# Reading an antibody interface on Extracellular metalloproteinase 3

A lone arginine stands out on a helix otherwise lined with acidic and nonpolar side chains. This helix and a neighbouring loop form most of the site on our target, Extracellular metalloproteinase 3, and the binder is an antibody Fv. Nobody has measured binding here; every structure and outcome comes from computer prediction.

Target sequence (possibly one domain of the protein): MPATDALQPPLTKAERQICKEYGGWTNFMQSMGLKPWDSDDAEEGKAILAAFAMRDKEEEDKAANNKTNSSSGSKSG

Starting antibody: VH: EVQLVESGGGLVQPGGSLRLSCAASGFTISNVYIHWVRQAPGKGLEWVASINPSDGSISYADSVKGRFTISADTSKNTAYLQMNSLRAEDTAVYYCARRSGFSYRGIMIFGAAYYWGQGTLVTVSS VL: DIQMTQSPSSLSASVGDRVTITCRASQSDDFGLAWYQQKPGKAPKLLIYSATKLRSGVPSRFSGSRSGTDFTLTISSLQPEDFATYYCQQAASERLTFGQGTKVEIK

Here is the predicted structure of the unmutated complex.
Amino acid sequence: MPATDALQPPLTKAERQICKEYGGWTNFMQSMGLKPWDSDDAEEGKAILAAFAMRDKEEEDKAANNKTNSSSGSKSG
Amino acid sequence: EVQLVESGGGLVQPGGSLRLSCAASGFTISNVYIHWVRQAPGKGLEWVASINPSDGSISYADSVKGRFTISADTSKNTAYLQMNSLRAEDTAVYYCARRSGFSYRGIMIFGAAYYWGQGTLVTVSS
Amino acid sequence: DIQMTQSPSSLSASVGDRVTITCRASQSDDFGLAWYQQKPGKAPKLLIYSATKLRSGVPSRFSGSRSGTDFTLTISSLQPEDFATYYCQQAASERLTFGQGTKVEIK
């Protein structure tokens, strides 16, 4: 039941994008073994999203660095 | 509410055995890492062992490897530490703690230990 | 293996003092460092997660910072209830790596 999606705490743009990829707050929290309605679990879930977002930024930074070493083809669409 | 309650500590002679229990409530242990962390009198925190019941991952500190066995019974929502061949240096308060751990983009990302039990004292003395 | 070097091992301070505790990690690739407070006879209590983020319910006089592999816990104005031992802990693996601890004592 997605009713507990309404319990989503404030998230950054990057964190919301990751949460959406899991299918929303309830699905993300269940995937982490956490209860979306519990305040301590919600804080832990938000911390996990922040760690995932930091991992994504590290990968973006590596990709930007690698573009200086090789040409990338652009594709429409 | 999340709680962890350790039990099974006591006085034991060197070479003896004890089994510690960590009873969990308010969450399912099959979804997290459960850790045993000990603290000798007047000393710092020392990690002892970890288990993730969902995939059976187990790790031990070198100081206890071969003597201690961590296990879990998910039907009782309880983790255990079987301690054999006990030595005086095993004297400590033993805590259990919960921590999340997740694979993301090819690496493991671990959370902090938000929840700790109150500990159980093990004294190994002649 | 990540090793944590925590300093100082102890310090004496008065109520109202600014207190700084430092932890150095042997590696920089780290998704979080945690700080714990422990009072005698009690379990450790999480104060700071992800190096800089305050756990809900922890007073705002506590803060964490990072510069490379150096992590700092600061208490901006020490209160009587802050006399305790503090530990850093690296969250990079299933093995919990703790610093040696810093005992904050009343002067």
């Amino acid at each position: 039941m997605p009713a507990t999606d309404a319990l989503q705490p404030p998230l950054t743009k990057a964190e919301r994008q990751i949460c959406k990829e899991y299918g929303g707050w309830t699905n993300f929290m269940q995937s982490m073994g956490l209860k979306p309605w519990d305040s301590d679990d919600a804080e832990e879930g938000k911390a996990i999203l922040a760690a995932f977002a930091m991992r994504d930024k590290e990968e973006e930074d590596k990709a930007a660095n690698n573009k200086t070493n090789s040409s990338s083809g652009s594709k429409s669409g | 509410e999340v709680q962890l309650v350790e039990s099974g500590g006591g006085l034991v002679q060197p070479g003896g055995s004890l089994r510690l229990s960590c009873a969990a409530s308010g969450f399912t242990i099959s979804n997290v890492y459960i850790h045993w962390v000990r603290q000798a009198p007047g000393k710092g925190l020392e990690w002892v062992a970890s288990i993730n019941p969902s995939d059976g991952s187990i790790s031990y500190a070198d100081s206890v490897k071969g003597r201690f066995t961590i296990s879990a019974d998910t039907s009782k929502n309880t983790a255990y530490l079987q301690m054999n061949s006990l030595r005086a240096e095993d004297t400590a308060v033993y805590y259990c703690a919960r921590r999340s751990g997740f694979s993301y983009r090819g690496i493991m990302i671990f959370g902090a230990a938000y929840y700790w039990g109150q500990g159980t004292l093990v004294t190994v003395s002649s | 293996d990540i090793q944590m070097t925590q300093s100082p091992s102890s310090l004496s301070a008065s109520v109202g003092d600014r207190v700084t505790i430092t932890c150095r990690a042997s590696q920089s690739d780290d998704f979080g460092l945690a700080w714990y407070q422990q009072k005698p006879g009690k379990a450790p209590k999480l104060l700071i997660y992800s190096a800089t983020k305050l756990r809900s319910g922890v007073p705002s006089r506590f803060s964490g910072s990072r510069s490379g592999t150096d992590f700092t816990l600061t208490i901006s104005s020490l209160q009587p209830e802050d006399f305790a031992t503090y530990y850093c802990q690296q969250a990079a693996s299933e093995r919990l790596t703790f610093g040696q601890g810093t005992k904050v004592e009343i002067k």

Heavy and light chain residues carry the prefixes H: and L:, with sequential numbering along each chain. Target residues have no prefix. Each mutant is compared with its parent, the best design so far.

At the start, CDR-H3 runs along the helix from D40 and E44, past the nonpolar I48, A51 and F52, to the arginine, R55, and its neighbour D56. CDR-H1 meets the loop at G33 and K35, while the light chain reaches E43, A47 and M54.

## H:S100H and H:I107V

Does the mutant with H:S100H and H:I107V bind more tightly or more loosely than the starting design?

Prediction: More tightly.

In CDR-H3, serine H:S100 offers only a hydrogen bond to E44. Histidine keeps that bond, adds another to the M32 backbone and packs against L34 and E44. Valine at H:107 rests on R55, as isoleucine did. A ring bridging loop and helix is a plausible source of the gain, though the substitutions are not tested apart. Both are carried forward.

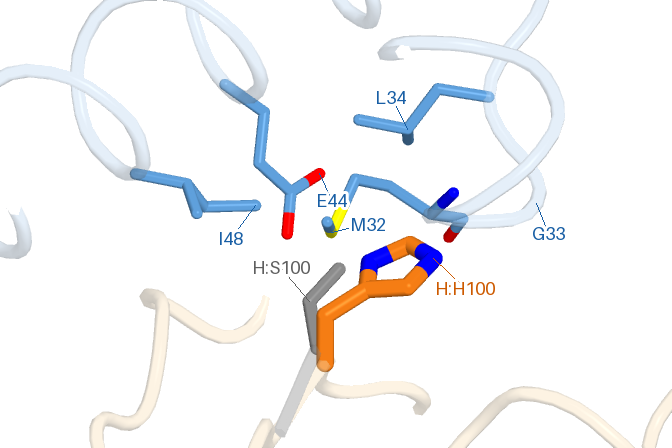
H:S100H beside M32, G33, L34, E44 and I48, with the old side chain gray, the new one orange and target residues blue. Each close-up shows one of several predicted models, with close polar atoms joined by dashes; the text counts only contacts that most of the models share.

## H:R105N

Is H:R105N likely to harm binding?

Prediction: Yes, it is likely harmful.

The CDR-H3 arginine lies against D56 and forms a salt bridge with it. Asparagine, shorter and neutral, manages only a hydrogen bond. This acidic end of the site appears to reward a long, positive side chain, and the parent stays.

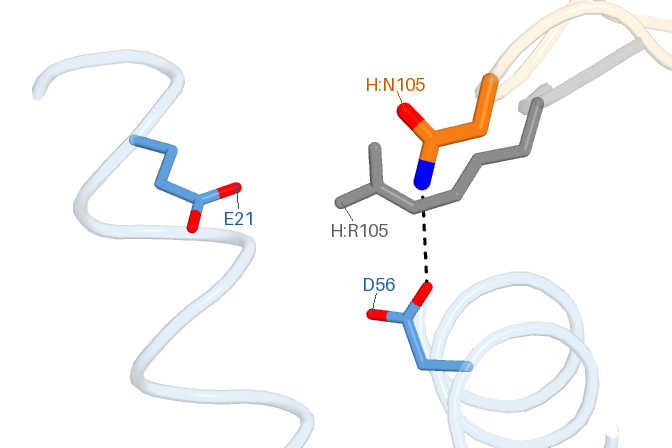
H:R105N with target residues E21 and D56.

## H:N31S and H:Y114A

What do H:N31S and H:Y114A together do to binding?

Prediction: Binding is essentially unchanged.

H:N31 in CDR-H1 only grazes M32 and G33, and serine makes no lasting contact. In CDR-H3, alanine gives up most of the tyrosine's packing on E44, and H:R98 loses its salt bridge to that residue. New contacts with D40, E43 and A50 may compensate. Neither substitution is kept.

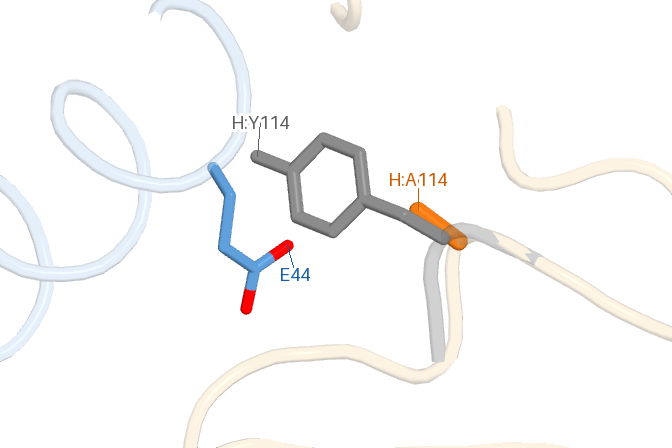
H:Y114A near E44, with the old binder laid onto the new pose.

## H:Y115K and L:R55W

Which binds more tightly, the parent or the mutant with H:Y115K and L:R55W?

Prediction: Neither; they look equivalent.

At the end of CDR-H3, lysine turns a faint contact into a salt bridge with D40. In CDR-L2, tryptophan packs on E43, which arginine merely brushed. Meanwhile H:R105 stops packing on D56. Water competes for exposed charges, which may be why the new ion pair brings no net gain. The parent stays.

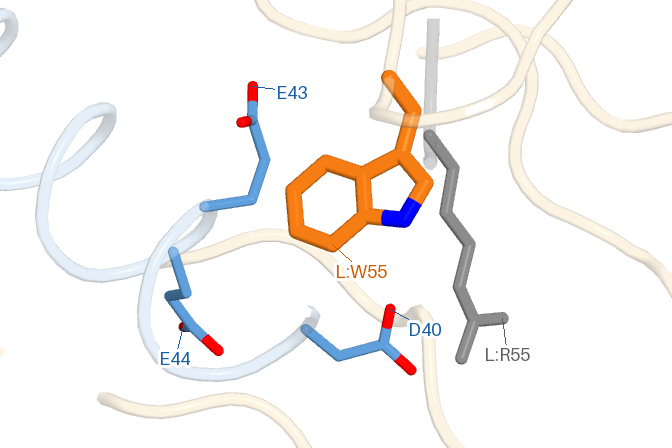
L:R55W among D40, E43 and E44.

## L:R55Y

With L:R55Y alone, is binding tighter or looser?

Prediction: Neither; the mutant binds about as well and is set aside.

Tyrosine also settles against E43, as does neighbouring L:S56. However, that serine loses its backbone hydrogen bond to E43, and H:R105 again loses its packing on D56. An aromatic ring here seems to trade one set of contacts for another.

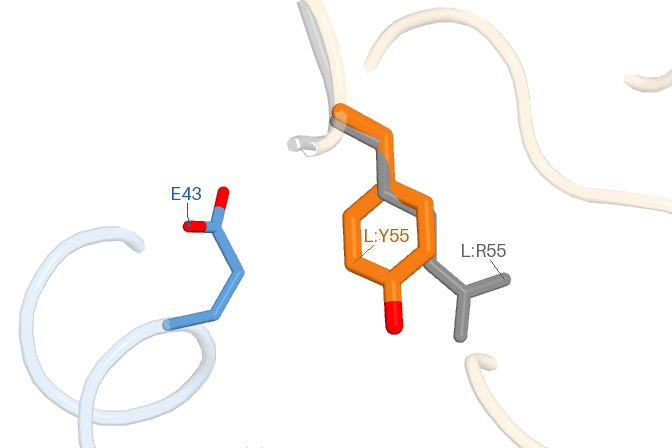
L:R55Y next to E43, with the old binder laid onto the new pose.

## H:H100Y and L:L54F

Are H:H100Y and L:L54F likely to hurt binding?

Prediction: No, the pair is likely neutral.

Tyrosine gives up the histidine's hydrogen bonds to M32 and E44, but still packs on L34 and E44 and reaches I48. In CDR-L2, leucine's faint contact with E43 disappears with phenylalanine. Filling the space at H:100 may therefore matter as much as hydrogen bonding. The parent is retained.

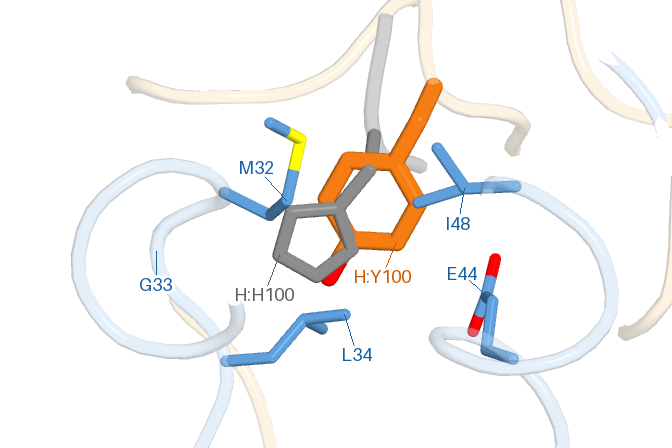
H:H100Y with M32, G33, L34, E44 and I48.

## H:V107I and L:Y49R

What consequence do H:V107I and L:Y49R have for binding?

Prediction: Binding becomes much weaker, and the pair is dropped.

The mutant cannot be placed reliably on the target, so its contacts are unknown. In the parent, H:V107 rests on R55, and the framework tyrosine L:Y49 covers E43 and A47. Isoleucine at H:107 was accommodated in the starting design, so suspicion falls on the arginine. Its charge might suit E43, but would make a poor cover for the methyl group of A47.

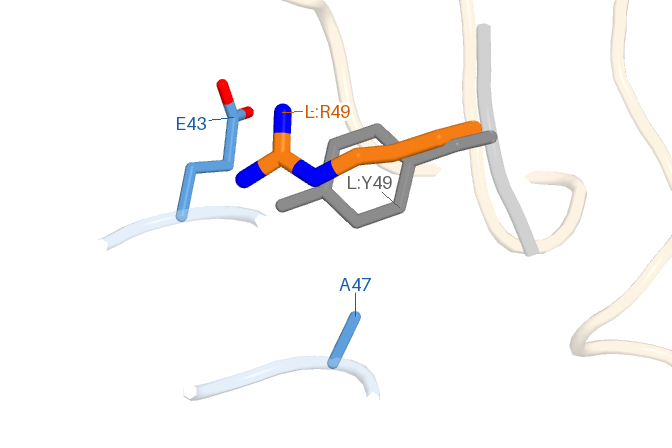
L:Y49R near E43 and A47, with the mutant laid onto the parent's pose.

## H:I109N and L:F31W

Between the parent and the mutant with H:I109N and L:F31W, which binds more tightly?

Prediction: The parent does, so it stays.

H:I109 in CDR-H3 nestles against A51, F52 and R55, whereas asparagine keeps only F52. In CDR-L1, phenylalanine skims A51 and tryptophan skims R55. Putting a polar amide on a largely nonpolar patch is the likelier cause, although the two changes are not separated.

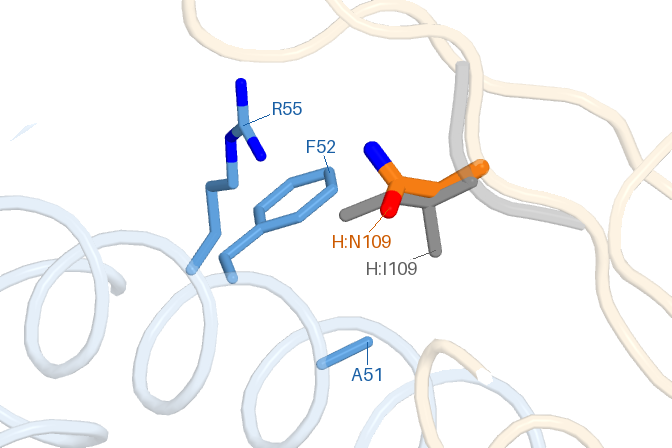
H:I109N against A51, F52 and R55.

## H:F102S and H:Y114W

Do H:F102S and H:Y114W make binding tighter or looser?

Prediction: Tighter, and this mutant becomes the parent.

Both positions lie in CDR-H3. Tryptophan spreads across E43 and E44, where tyrosine covered only E44; a broad ring can lie along the carbon stems of glutamates. Yet serine surrenders nearly all of phenylalanine's packing on M32, I48 and F52. The contacts do not fully explain the gain, and neither substitution can take sole credit.

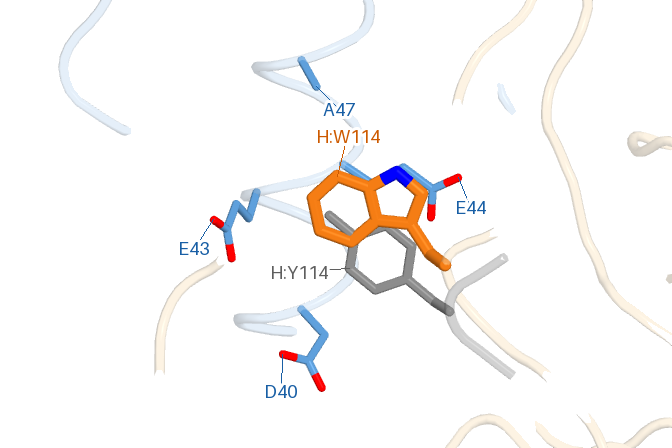
H:Y114W with D40, E43, E44 and A47.

## L:D29V and L:A91G

Should we expect L:D29V and L:A91G to harm binding?

Prediction: No, they are probably neutral.

These positions, in CDR-L1 and CDR-L3, make no persistent contact with the target before or after. One negative charge is removed, but L:D30 now sits near the like-charged E58. Neither substitution is kept.

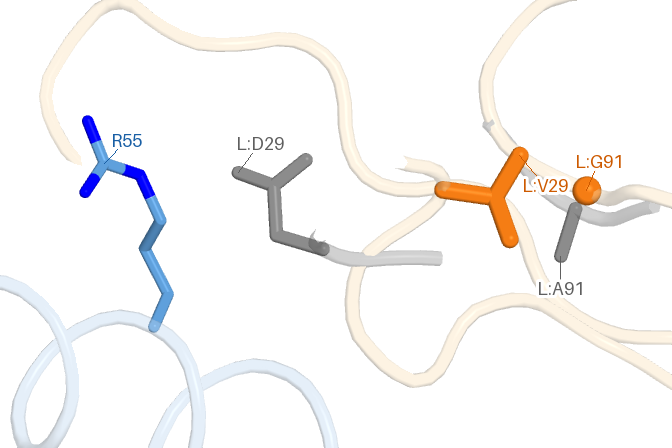
L:D29V and L:A91G, with target residue R55.

## H:R105F and L:Y49N

How is binding affected by H:R105F and L:Y49N?

Prediction: It weakens greatly, so the parent stays.

No trustworthy arrangement of the complex emerges. In the parent, H:R105 forms salt bridges with E21 and D56, which phenylalanine cannot do. L:Y49 hydrogen bonds to E43 and packs on E43 and A47, a surface that asparagine may be too small and polar to cover. Either loss, or both, could be responsible.

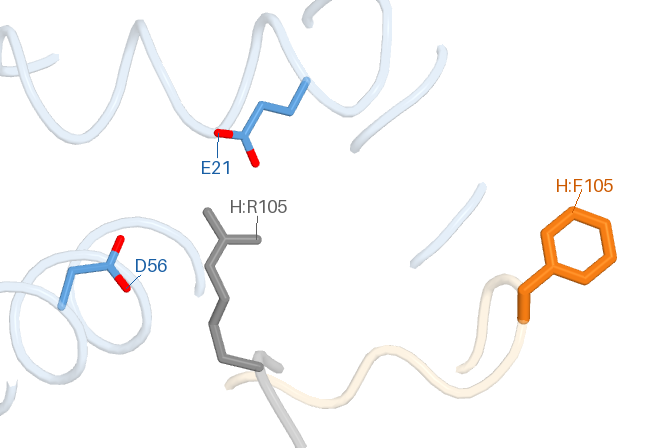
H:R105F near E21 and D56, with the mutant laid onto the parent's pose.

## L:F31W and L:Y49M

Compare the parent with the mutant carrying L:F31W and L:Y49M: which binds more tightly?

Prediction: They look alike, and the parent is kept.

Tryptophan preserves this parent's packing on A51, M54 and R55 and adds a hydrogen bond to E58. Methionine loses the tyrosine's hydrogen bond but still covers E43 and A47. Elsewhere, H:V107 leaves R55 and the like-charged H:R105 approaches it. Set beside the arginine and asparagine mutants, this suggests that L:49 mainly needs uncharged, largely nonpolar bulk.

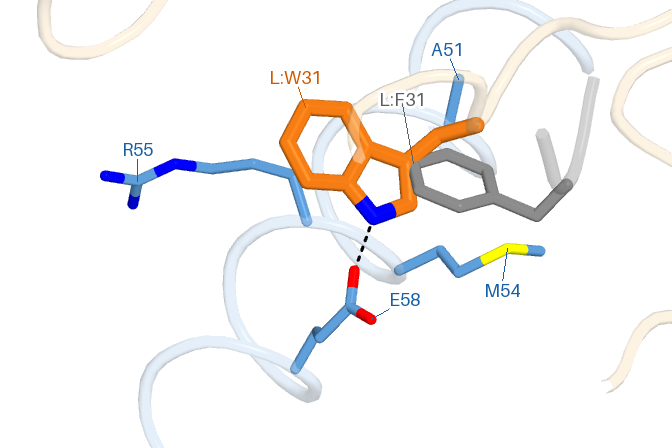
L:F31W beside A51, M54, R55 and E58.

## H:G111I

Does H:G111I make the antibody bind more tightly or more loosely?

Prediction: More tightly, and the substitution is carried forward.

This CDR-H3 glycine has no side chain and no lasting target contact. Isoleucine packs against E44, A47 and I48, apparently filling a vacant space along the helix. H:I109 gains contact with A51 and H:W114 with A47, while L:R55 forms a salt bridge with D40 and H:R98 loses one with D41. Here the gain belongs to a single substitution, probably through burial of nonpolar surface.

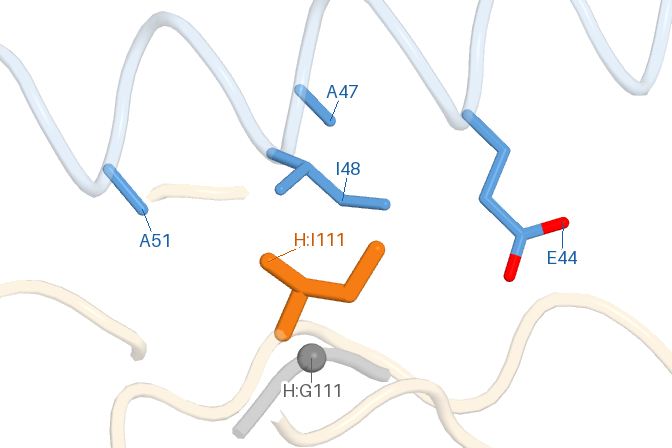
H:G111I among E44, A47, I48 and A51.

## L:S93T

Is L:S93T likely to be detrimental?

Prediction: No, it is likely neutral.

Neither serine nor threonine at this CDR-L3 position engages the target, so the extra methyl group has nothing there to pack on. The salt bridge between L:R55 and D40 lapses without evident cost. The parent stays.

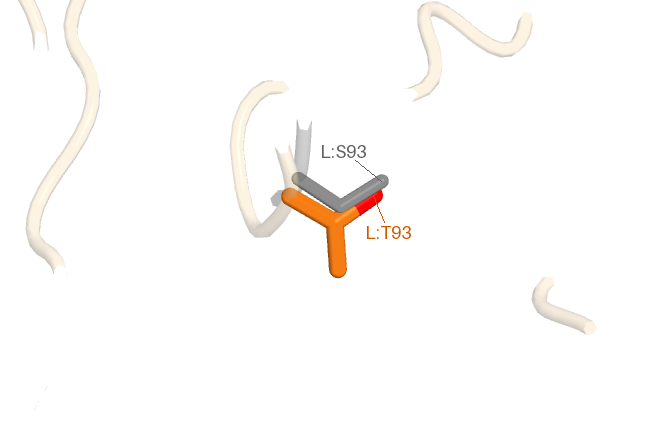
L:S93T, with no target residue close enough to be drawn.

## L:G32A

What effect does L:G32A have on binding?

Prediction: None to speak of, and it is not kept.

This CDR-L1 position makes no steady contact as glycine or alanine, and the L:R55 salt bridge lapses again. Enlarging a glycine seems to help only where the new side chain can reach the target.

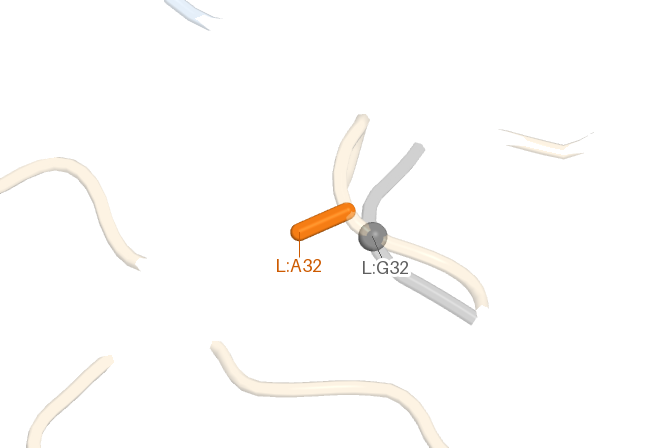
L:G32A, with no target residue near enough to appear.

## H:N31S and L:A91G

Which is the tighter binder, the parent or the mutant with H:N31S and L:A91G?

Prediction: Neither; they appear equivalent, so the parent stays.

Serine reduces the asparagine's packing on G33 to a light touch, and L:91 remains out of contact. H:H100 regains L34 and its hydrogen bond to M32, while the L:R55 salt bridge disappears. Both substitutions have now appeared in two neutral pairs, suggesting tolerant positions.

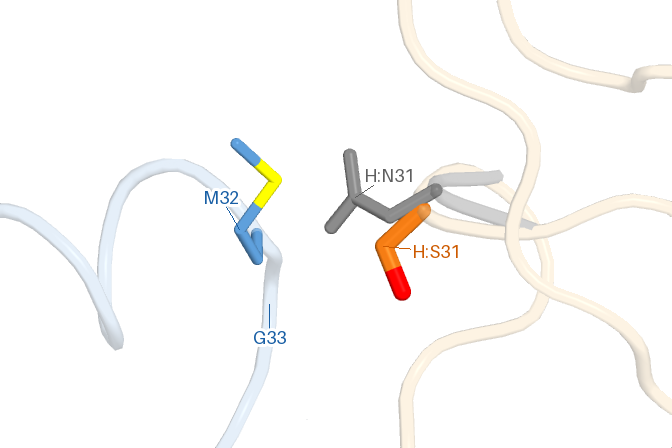
H:N31S next to M32 and G33.

## The resulting design

The best design overall carries H:S100H, H:F102S, H:I107V, H:G111I and H:Y114W, all in CDR-H3. It is predicted to bind far better than the starting antibody, with a confidently modelled interface.

Final sequence: VH: EVQLVESGGGLVQPGGSLRLSCAASGFTISNVYIHWVRQAPGKGLEWVASINPSDGSISYADSVKGRFTISADTSKNTAYLQMNSLRAEDTAVYYCARRHGSSYRGVMIFIAAWYWGQGTLVTVSS VL: DIQMTQSPSSLSASVGDRVTITCRASQSDDFGLAWYQQKPGKAPKLLIYSATKLRSGVPSRFSGSRSGTDFTLTISSLQPEDFATYYCQQAASERLTFGQGTKVEIK

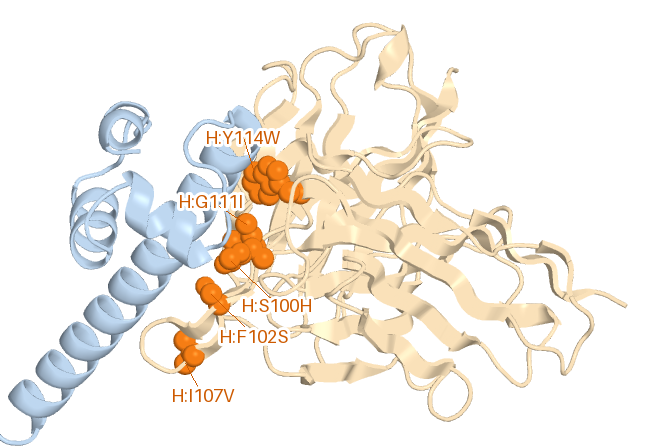
The whole complex, with the target pale blue, the binder pale orange and side chains that differ from the start as orange spheres.

## What this target wants

The predictions favor a CDR-H3 that covers the helix with nonpolar side chains: isoleucine at H:111 over E44, A47 and I48, isoleucine at H:109 over A51, F52 and R55, and valine or isoleucine at H:107 on R55. They also favor a ring at H:100 between loop and helix, and tryptophan at H:114 paired with serine at H:102.

At the far end, the modelled interface relies on a positive arginine at H:105 facing D56. H:Y104 also meets D56, and H:R98 pairs with E44, though neither was varied. On the light chain, tyrosine or methionine at L:49 suits E43 and A47.

The predictions argue against removing the charge at H:105 and, less directly, against a polar residue at H:109 or arginine or asparagine at L:49. Extra contacts around D40 and E43 alone, or changes at positions that never reach the target, are expected to bring little.